How does an antibody grip a surface where oily side chains lie among charged ones? It has to cover the former without stranding the latter away from water or a partner. That is the problem on this largely helical face of a two-component system response regulator from Alphaproteobacteria.

Here is the target: MKKNLKVLVTDQNKERAEIVCAALQDIGCEVRHIMEEGPAFMARVVSHNPDVVIIDADSPDRDTLEQVQDVNTIYPCPIVMFTDDARPQKIAEAIDAGVSAYVSDTLTQERVQNVMDVAIARFSSYSKLKAELNAAQNALEERKLTDRAKGILMSRKGMSEPDAHKALRKLAMDRQMKVTDLAQEIIKAAELLG

And here is our starting antibody Fv: VH: QVQLQQSGAELVRPGTSVKMSCKAAGYDFTDEHMGWIKQRPGHGLEWIGDIYASTGITNYNEKFKVKATLTADTSSVTAYMQLSSLTSEDSAIYYCTRRVFKWYDYWGQGTLVTVSA VL: DIVMTQSPSSLAMSVGQKVTLSCKSSQSLAYGNGKLNVLAWYQQKPGQSPKMLVYFASRRDSGVPDRFIGSGSGTDFTLTISSVQAEDLADYFCQQNYTSPTTFGAGTKLELK

Backbone model:
């Protein structure tokens, strides 16, 4: 259990917000309730520097989902959505937007900690998968560039694939360049010629 | 209902200083930055700087760092800009505007400064 | 500093026409793997102060009519007015705040034919 979590709660309904905030305070969270929307909402998120963002709404509409996407892009953190809307399509839309936990049940004080723990764990898992995907995409793009450059060497210089591979690496080393940067130069030169 | 009420037009001589005000209402002045923006025909809109009212911390466009001084008084809910060593190049309309995140969502009516020999 | 270039410098139109205003930046304004672009559009009617229309390139500010459509990414951005109204007569400015100093385009003046 992480002590002194900073939680930012956005909710236009003050009575509902009091219930959520009280439950969070009871488990030791530092809680801020805001009613700002749009650019002002993002200003609050950045300035407050929360560990978790809670979005509490009757139903997630387009503007609410855009706010989730904006937080996930600008200030990535666990996002919990409390809502009365339990339709499967709405749940799927919220998860696709970046929500870590979607809660359509009445929140009890005894379950608040579990909801927070699940949201944090889901966000951590998502962040790891996103980082792995980005790394794999970068490695694939690098491989595409080097393969294309090797193909040019093979077709224009009559090299075997192993010889083209070695030549590409040696030339990059001799010119003190990354192999992918050299590959891009070879591709550009070939395109200009023809 | 956010309101930014700026002080009136100024007619001033070269080499002098002028201080203008921007009184804020309808929001928590201490929660947002106040920006200042210069408008002249032919030069468009130029950002001068921002001030965070609660701390007094400023961020200036290097072009205006010597020219402009931004201050804020939370007790009167008023931001100020002083322009020093005025020249004809400083003749312009100057806006205060509330910065939320990276955007200027509410603007004062502008203060016209005319620098005349 | 990022230079913001708007075109055209002025444009005359009739009520009901579709109008597209261009804004180009000297550097990419893309943030968060290209999902958000740190660009805003402002409207300034004659004799008035600017009013924000669009932020993050495509998000309309509260109260802005649906006919104002921001789009684009990277270095190329547009503001489209799908069916121009008489009250849309104004100067339109784009603004970047991807890097300090924040900078504005020179504006596009929209006139009524």
């Amino acid at each position: 259990m992480k002590k002194n979590l900073k939680v930012l709660v956005t909710d236009q309904n003050k009575e509902r917000a009091e219930i959520v905030c009280a439950a969070l305070q009871d488990i030791g969270c530092e809680v801020r309730h805001i009613m700002e929307e749009g650019p002002a909402f993002m200003a609050r998120v950045v300035s407050h520097n929360p560990d978790v963002v809670i979005i509490d709404a009757d139903s997630p509409d387009r503007d609410t989902l855009e706010q989730v996407q904006d937080v996930n892009t600008i200030y990535p953190c666990p996002i919990v959505m409390f809502t009365d809307d339990a339709r499967p399509q709405k749940i799927a839309e919220a998860i696709d937007a970046g929500v870590s936990a979607y809660v359509s049940d009445t929140l009890t004080q005894e379950r608040v900690q579990n909801v927070m723990d699940v949201a944090i764990a889901r966000f951590s898992s998502y962040s790891k998968l996103k980082a792995e995907l980005n790394a794999a995409q970068n490695a694939l793009e690098e491989r595409k560039l080097t393969d294309r450059a090797k193909g040019i060497l093979m077709s224009r210089k009559g090299m075997s694939e192993p010889d083209a591979h070695k030549a590409l690496r040696k030339l990059a080393m001799d010119r003190q360049m990354k192999v992918t940067d050299l590959a891009q130069e070879i591709i550009k030169a070939a395109e200009l010629l023809g | 209902q956010v309101q930014l009420q700026q002080s009136g037009a100024e007619l001033v001589r070269p080499g002098t200083s002028v201080k203008m005000s921007c009184k804020a209402a309808g929001y928590d002045f201490t929660d947002e930055h106040m920006g200042w923006i210069k408008q002249r025909p032919g030069h468009g809109l130029e950002w001068i700087g921002d001030i965070y009212a609660s701390t007094g911390i400023t961020n200036y466009n290097e072009k205006f760092k010597v020219k402009a001084t931004l201050t804020a008084d939370t007790s009167s809910v008023t931001a100020y800009m002083q322009l020093s060593s005025l020249t004809s190049e400083d003749s312009a309309i100057y806006y205060c505007t509330r910065r939320v995140f990276k955007w200027y969502d509410y603007w004062g009516q502008g203060t016209l400064v005319t620098v005349s020999a | 500093d990022i230079v913001m270039t708007q075109s055209p410098s002025s444009l005359a139109m009739s009520v009901g026409q579709k109008v597209t205003l261009s804004c180009k930046s000297s550097q990419s304004l893309a943030y968060g793997n290209g999902k958000l672009n740190v660009l805003a559009w402002y409207q300034q009617k004659p004799g008035q102060s600017p009013k924000m229309l669009v932020y993050f390139a495509s998000r309309r500010d509260s109260g802005v009519p649906d006919r104002f459509i921001g789009s684009g990414s990277g270095t190329d951005f547009t503001l489209t007015i799908s069916s121009v109204q008489a009250e849309d007569l104004a100067d339109y400015f784009c603004q970047q705040n991807y890097t300090s100093p924040t900078t504005f385009g020179a504006g596009t003046k929209l006139e009524l034919k």

Every structure and binding outcome we discuss is a computer prediction, with nothing measured. Numbering runs sequentially along each chain. I label antibody residues heavy-chain or light-chain, and unlabelled residues are the target's. Each round mutates the running best, and mutations carry forward only if they improve on it.

## Round 1

We begin with arginine in place of light-chain Lys35, which grazes Thr73, and tryptophan in place of light-chain Leu36, which rests on Thr73 and Ile74. Honestly, this mutant looks like a big step backward in predicted binding. No reliable pose emerges. The bulky indole may not fit, though we cannot separate it from the arginine.

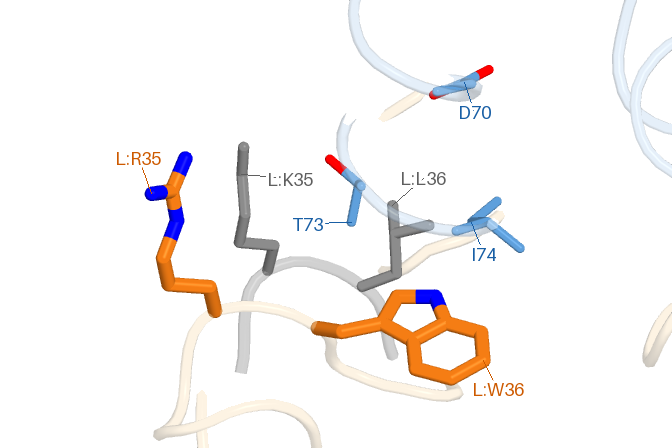
Light-chain Trp36 and Arg35 appear by Asp70, Thr73 and Ile74, with old side chains gray, new ones orange and target residues blue. The close-ups each come from a single predicted structure, whose polar contacts are dashed; the text goes by what most predictions agree on, which may be fewer bonds.

## Round 2

Next comes glutamate in place of heavy-chain Asp31, which makes a backbone hydrogen bond with Arg44, and phenylalanine in place of light-chain Asp61, which has no steady contact. Carrying both, the binder improves in predicted binding and becomes the running best.

Heavy-chain Glu31 keeps the hydrogen bond, lies against Arg44 and forms salt bridges with Arg32 and Arg44, despite nearing Glu36. Light-chain Phe61 covers Pro39, and light-chain Leu36 now also meets Asp70. The longer acid's reach and the ring's nonpolar face could each help.

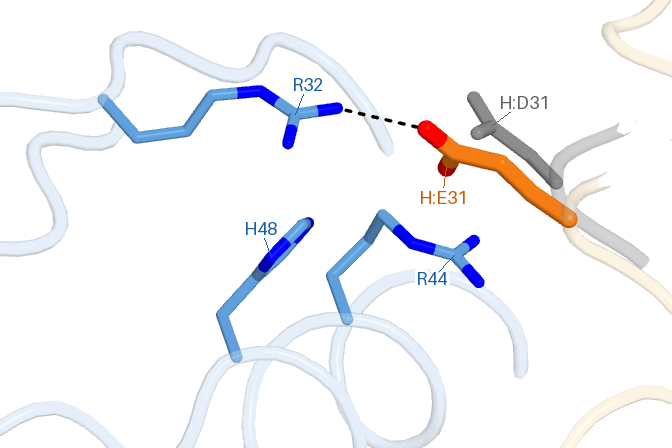
Glutamate replaces heavy-chain Asp31 near Arg32, Arg44 and His48.

## Round 3

We try threonine in place of heavy-chain Val100, which sits on Pro39 and Ala40, and tyrosine in place of light-chain Leu36, now against Asp70, Thr73 and Ile74. Predicted binding after these mutations is sharply reduced. The antibody finds no convincing placement, perhaps because both alter the shape and polarity of close nonpolar contacts.

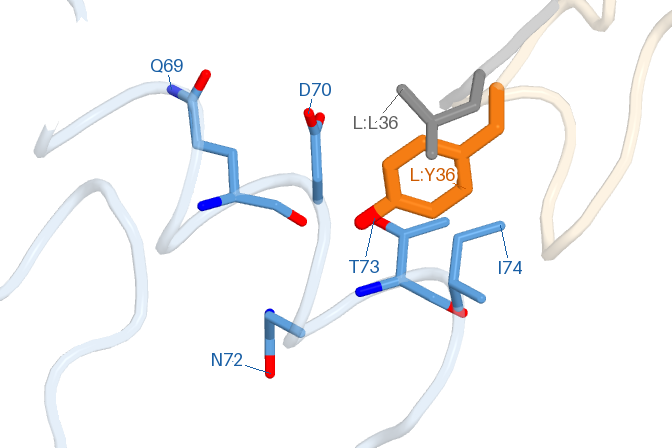
Light-chain Tyr36, overlaid on the earlier pose, appears with Gln69, Asp70, Asn72, Thr73 and Ile74.

## Round 4

Now take tyrosine in place of light-chain Phe56, which contacts Asp70 and Ile74, and leucine in place of light-chain Phe61, on Pro39. Due to this pair, the modelled interaction is badly undermined. The leucine still meets Pro39 and the tyrosine Ile74, but light-chain positions 56 and 36 both lose Asp70. There may be little room for the hydroxyl, or leucine may cover proline less well.

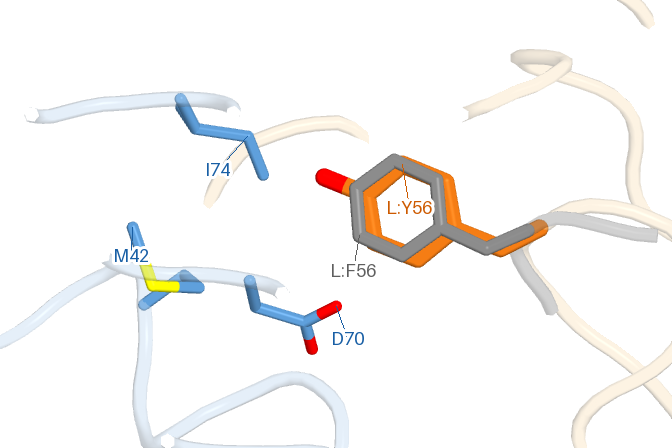
Tyrosine replaces light-chain Phe56 near Met42, Asp70 and Ile74.

## Round 5

Consider methionine in place of heavy-chain Val100, over Pro39 and Ala40, and isoleucine in place of light-chain Arg60, near the like-charged Arg62. These render the binder far less sticky in the prediction. Methionine keeps valine's partners and the charge clash disappears, yet light-chain Leu36 and Phe56 lose Asp70. Possibly the longer side chain disturbs how the antibody sits.

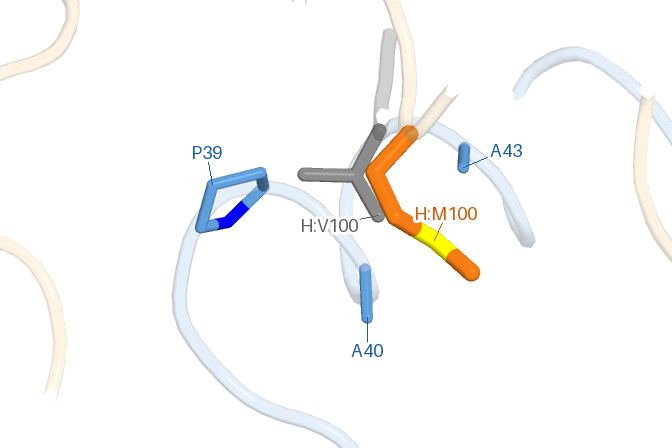
Methionine replaces heavy-chain Val100 near Pro39, Ala40 and Ala43.

## Round 6

Here we have arginine in place of heavy-chain Glu31, the partner of Arg32 and Arg44, and threonine in place of light-chain Leu36, on Asp70, Thr73 and Ile74. The predicted complex is likely much looser than with the running best, and its pose is unresolved. A positive charge facing two arginines probably repels them, while threonine offers less nonpolar surface.

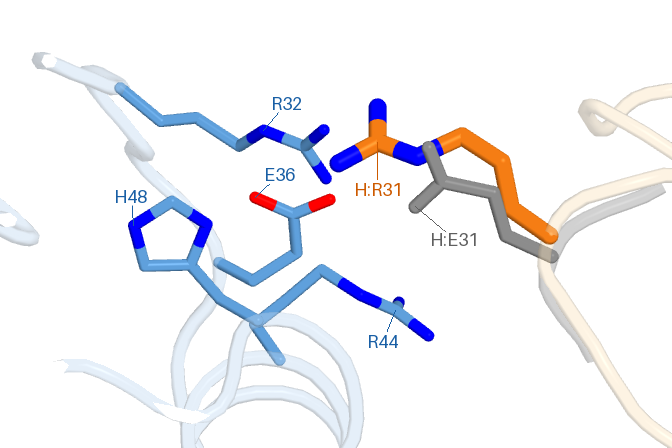
Arginine replaces heavy-chain Glu31 near Arg32, Glu36, Arg44 and His48.

## Round 7

We put methionine in place of light-chain Tyr31, which touches Ile74, and tyrosine in place of light-chain Phe56, on Asp70 and Ile74. This mutant looks like a long step backward in modelled binding. There is no trustworthy pose, but changing two rings around Ile74 plausibly spoils its cover.

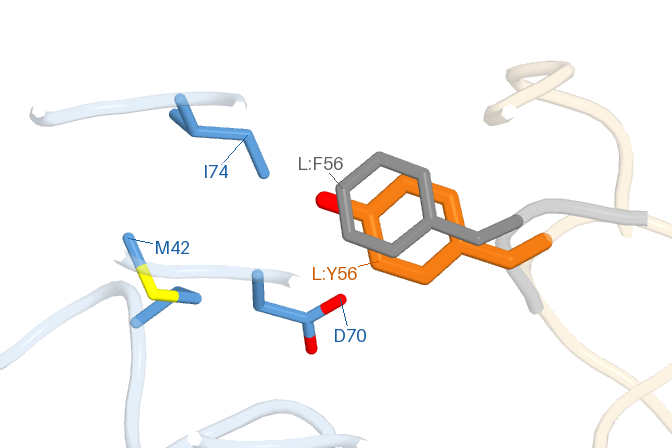
Light-chain Tyr56 appears with Met42, Asp70 and Ile74.

## Round 8

Next is glutamate in place of light-chain Phe56, against Asp70 and Ile74, and asparagine in place of light-chain Phe61, against Pro39. Carrying these, the binder is severely impaired in predicted binding. The glutamate puts negative charge beside Asp70, and the asparagine only brushes Pro39. Light-chain Tyr31 also loses Ile74, and light-chain Leu36 loses Asp70. Repulsion and lost nonpolar cover probably both contribute.

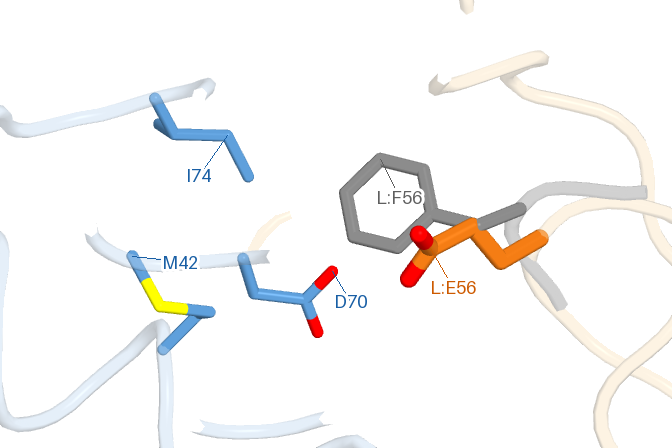
Glutamate replaces light-chain Phe56 near Met42, Asp70 and Ile74.

## Round 9

Now we try tyrosine in place of heavy-chain Trp103, on Pro39, and glutamine in place of light-chain Tyr55, a framework residue on Gly38 and Pro39. Computed binding afterward is greatly reduced, with no dependable pose. Proline stacks well against aromatic faces, so removing one ring and adding a hydroxyl-bearing one may weaken its enclosure.

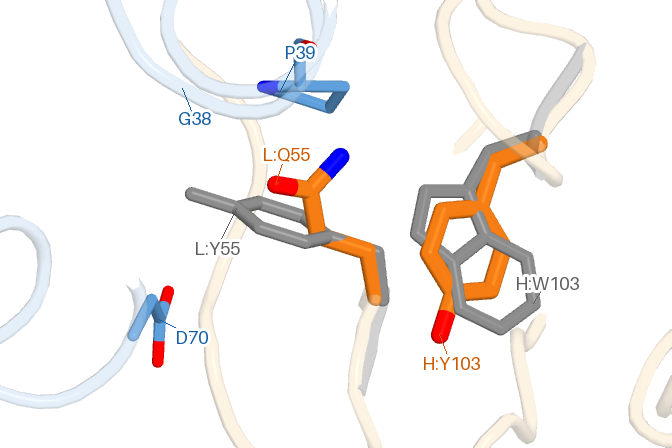
Light-chain Gln55 and heavy-chain Tyr103, overlaid on the earlier pose, appear with Gly38, Pro39 and Asp70.

## Round 10

Take histidine in place of heavy-chain Tyr52, which has no lasting contact, and phenylalanine in place of heavy-chain Trp103, on Pro39. Due to these mutations, the predicted interaction is reinforced, giving a new running best. The histidine stays out of contact and the phenylalanine just grazes Pro39, but light-chain Met52 now reaches that proline. Perhaps the smaller ring lets its neighbours settle closer, though neither mutation is tested alone.

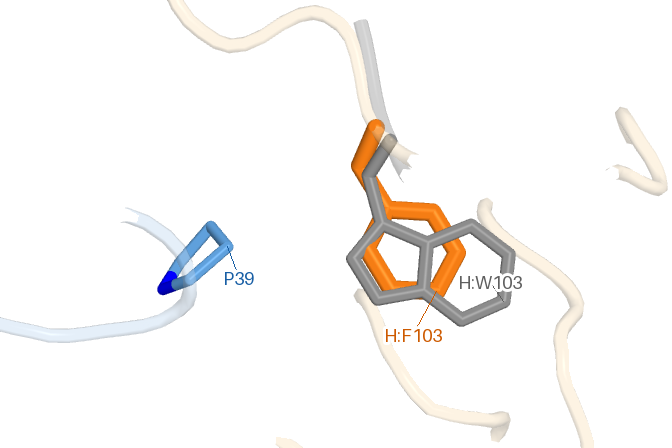
Phenylalanine replaces heavy-chain Trp103 near Pro39.

## Round 11

We introduce aspartate in place of heavy-chain Glu32, salt-bridged to Arg44, and alanine in place of heavy-chain Ile57, which makes no steady contact. The pair renders the binder stickier in the model, and we carry it forward. Aspartate keeps the bridge, and alanine stays clear of the target. Heavy-chain Arg98 gains a salt bridge with Glu36, while also approaching Arg44. The shorter acid may allow a better arrangement of these charges.

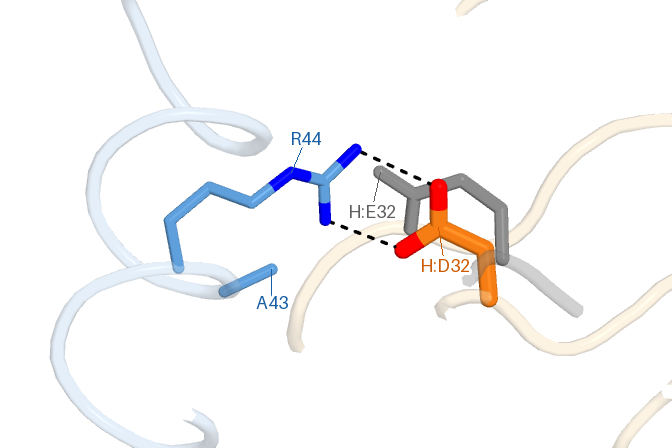
Aspartate replaces heavy-chain Glu32 near Ala43 and Arg44.

## Round 12

Consider leucine in place of heavy-chain Val100, on Pro39 and Ala40, and tyrosine in place of light-chain Leu36, currently on Thr73 and Ile74. The modelled complex is likely far looser than with the running best.

Yet the leucine adds Ala43, and the tyrosine hydrogen-bonds to Asp70 and to the backbone of Gln69 and Asp70. Meanwhile the tyrosine gives up Ile74, heavy-chain Arg98 loses Glu36, and light-chain Met52 loses Pro39. Larger side chains seem to buy local contacts at the expense of overall fit.

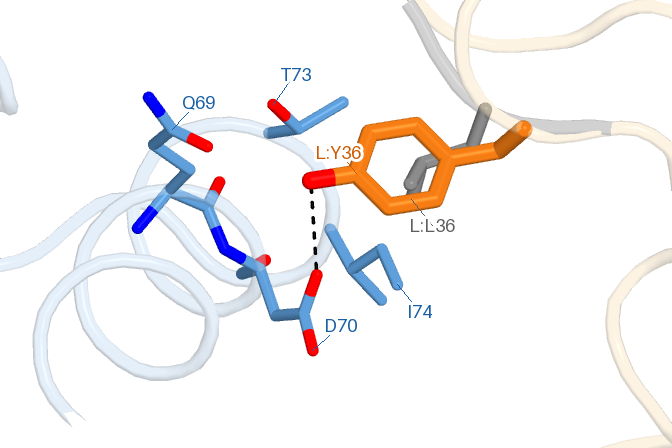
Tyrosine replaces light-chain Leu36 near Gln69, Asp70, Thr73 and Ile74.

## Round 13

Next comes valine in place of light-chain Arg59, which bridges Glu66 and Asp70, and serine in place of light-chain Arg60, near Arg62. Honestly, the prediction looks like a major step backward. The antibody shifts, serine finds no partner, and valine lands on Met42 and Ile74, both of which heavy-chain Phe101 loses. Heavy-chain Glu31 also stops packing against Arg44. The lost salt bridges may help hold the antibody in register.

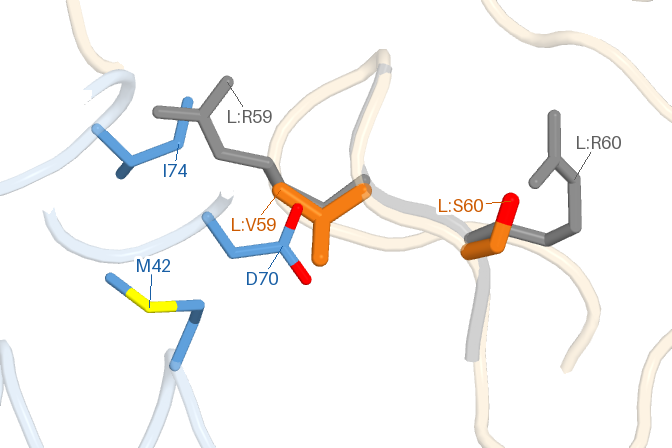
Light-chain Val59 and Ser60 appear with Met42, Asp70 and Ile74, with the old binder overlaid on the new pose.

## Round 14

We try tyrosine in place of light-chain Arg59, paired with Glu66 and Asp70, and leucine in place of light-chain Phe61, on Pro39. Carrying them, the binder is heavily impaired in computed binding. Tyrosine lies against Asp70 and hydrogen-bonds to it, while leucine scarcely reaches Pro39. A neutral hydroxyl probably cannot stand in for a charge between two acids, and thinner cover on the proline may add to the loss.

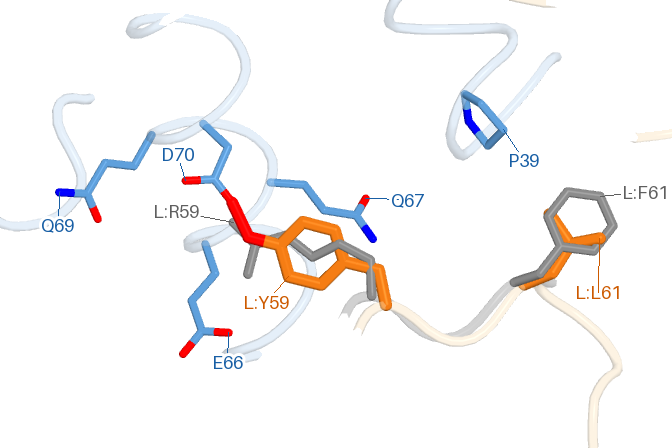
Light-chain Tyr59 and Leu61 appear with Pro39, Glu66, Gln67, Gln69 and Asp70.

## Round 15

Now we have lysine in place of light-chain Arg59, the partner of Glu66 and Asp70, and arginine in place of light-chain Ser62, which brushes Glu37. Predicted binding is reduced, though less drastically than in the previous round. Lysine touches both acids but bridges only Asp70, the new arginine still only brushes Glu37, and light-chain Met52 loses Pro39. Arginine's broad guanidinium at light-chain 59 seems better suited to spanning two carboxylates.

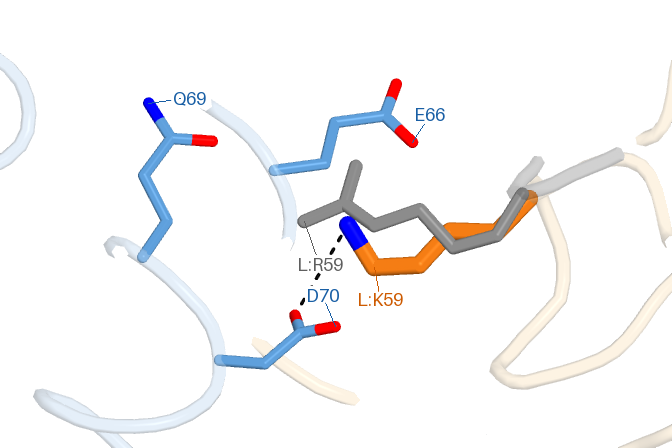
Lysine replaces light-chain Arg59 near Glu66, Gln69 and Asp70.

## Round 16

Take valine in place of heavy-chain Met34 and glycine in place of heavy-chain Ser54, neither of which steadily contacts the target. The modelled interaction is essentially undisturbed, so the running best stays. Both replacements remain out of contact, which probably explains it, although heavy-chain Glu31 loses its packing on Arg44.

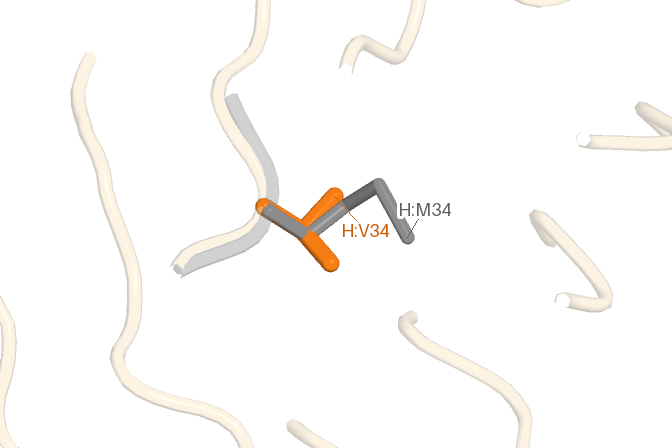
Valine replaces heavy-chain Met34, with no target residue close enough to draw.

## Round 17

We put alanine in place of light-chain Gly32, which skims Thr73, and proline in place of light-chain Ser100, which has no steady partner. These leave the binder about as sticky as before in the prediction, and are not kept. Alanine still skims Thr73 and proline stays out of contact. Light-chain Lys35 now rests on Thr73, apparently too peripheral a gain to matter.

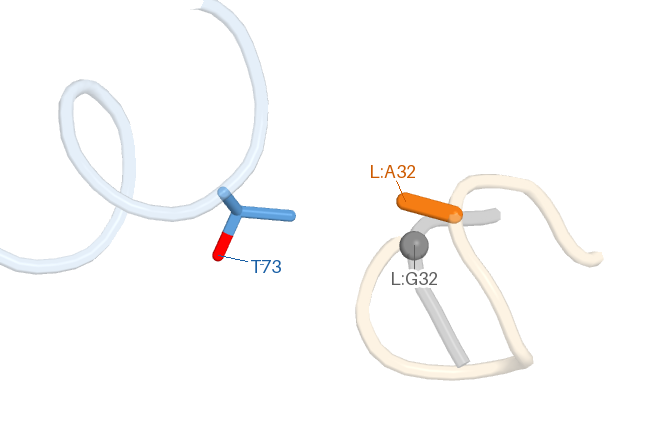
Alanine replaces light-chain Gly32 near Thr73.

## What the target wants

The overall best is the design from round 11, predicted to bind far better than the start. It carries heavy-chain Glu31, Asp32, His52, Ala57 and Phe103, and light-chain Phe61.

Its sequence is: VH: QVQLQQSGAELVRPGTSVKMSCKAAGYDFTEDHMGWIKQRPGHGLEWIGDIHASTGATNYNEKFKVKATLTADTSSVTAYMQLSSLTSEDSAIYYCTRRVFKFYDYWGQGTLVTVSA VL: DIVMTQSPSSLAMSVGQKVTLSCKSSQSLAYGNGKLNVLAWYQQKPGQSPKMLVYFASRRFSGVPDRFIGSGSGTDFTLTISSVQAEDLADYFCQQNYTSPTTFGAGTKLELK

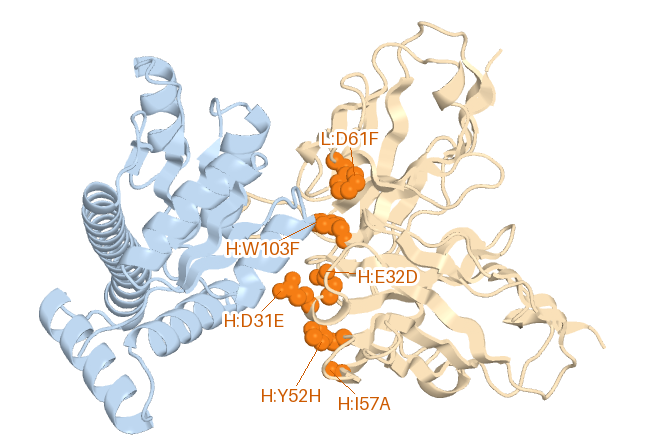
The final complex shows the target in pale blue, the binder in pale orange and side chains differing from the start as orange spheres.

Our mutations come in pairs, so advice on any one position is an inference. The predictions favor surrounding Pro39 with nonpolar side chains: compact valine at heavy-chain 100, phenylalanine at heavy-chain 103, and light-chain Met52, Tyr55 and Phe61. They favor similar cover for Ile74, from light-chain Tyr31, Leu36 and Phe56, and from heavy-chain Phe101, which also meets Met42 and Val46.

Around those patches, they favor matched charges: heavy-chain Glu31 and Asp32 at Arg44, with the glutamate also reaching Arg32, heavy-chain Arg98 at Glu36, and light-chain Arg59 across Glu66 and Asp70.

They disfavor a positive charge at heavy-chain 31, an acid or added hydroxyl at light-chain 56, and giving up the ring at light-chain 61. Variants that resize or add polarity to heavy-chain Val100 or light-chain Leu36 all fare poorly in the model, even when they add contacts. Relieving the like-charge approach of light-chain Arg60 rescues neither variant that does so. Above all, the predictions favor preserving the close fit on Pro39 and Ile74 and the salt bridges on either side.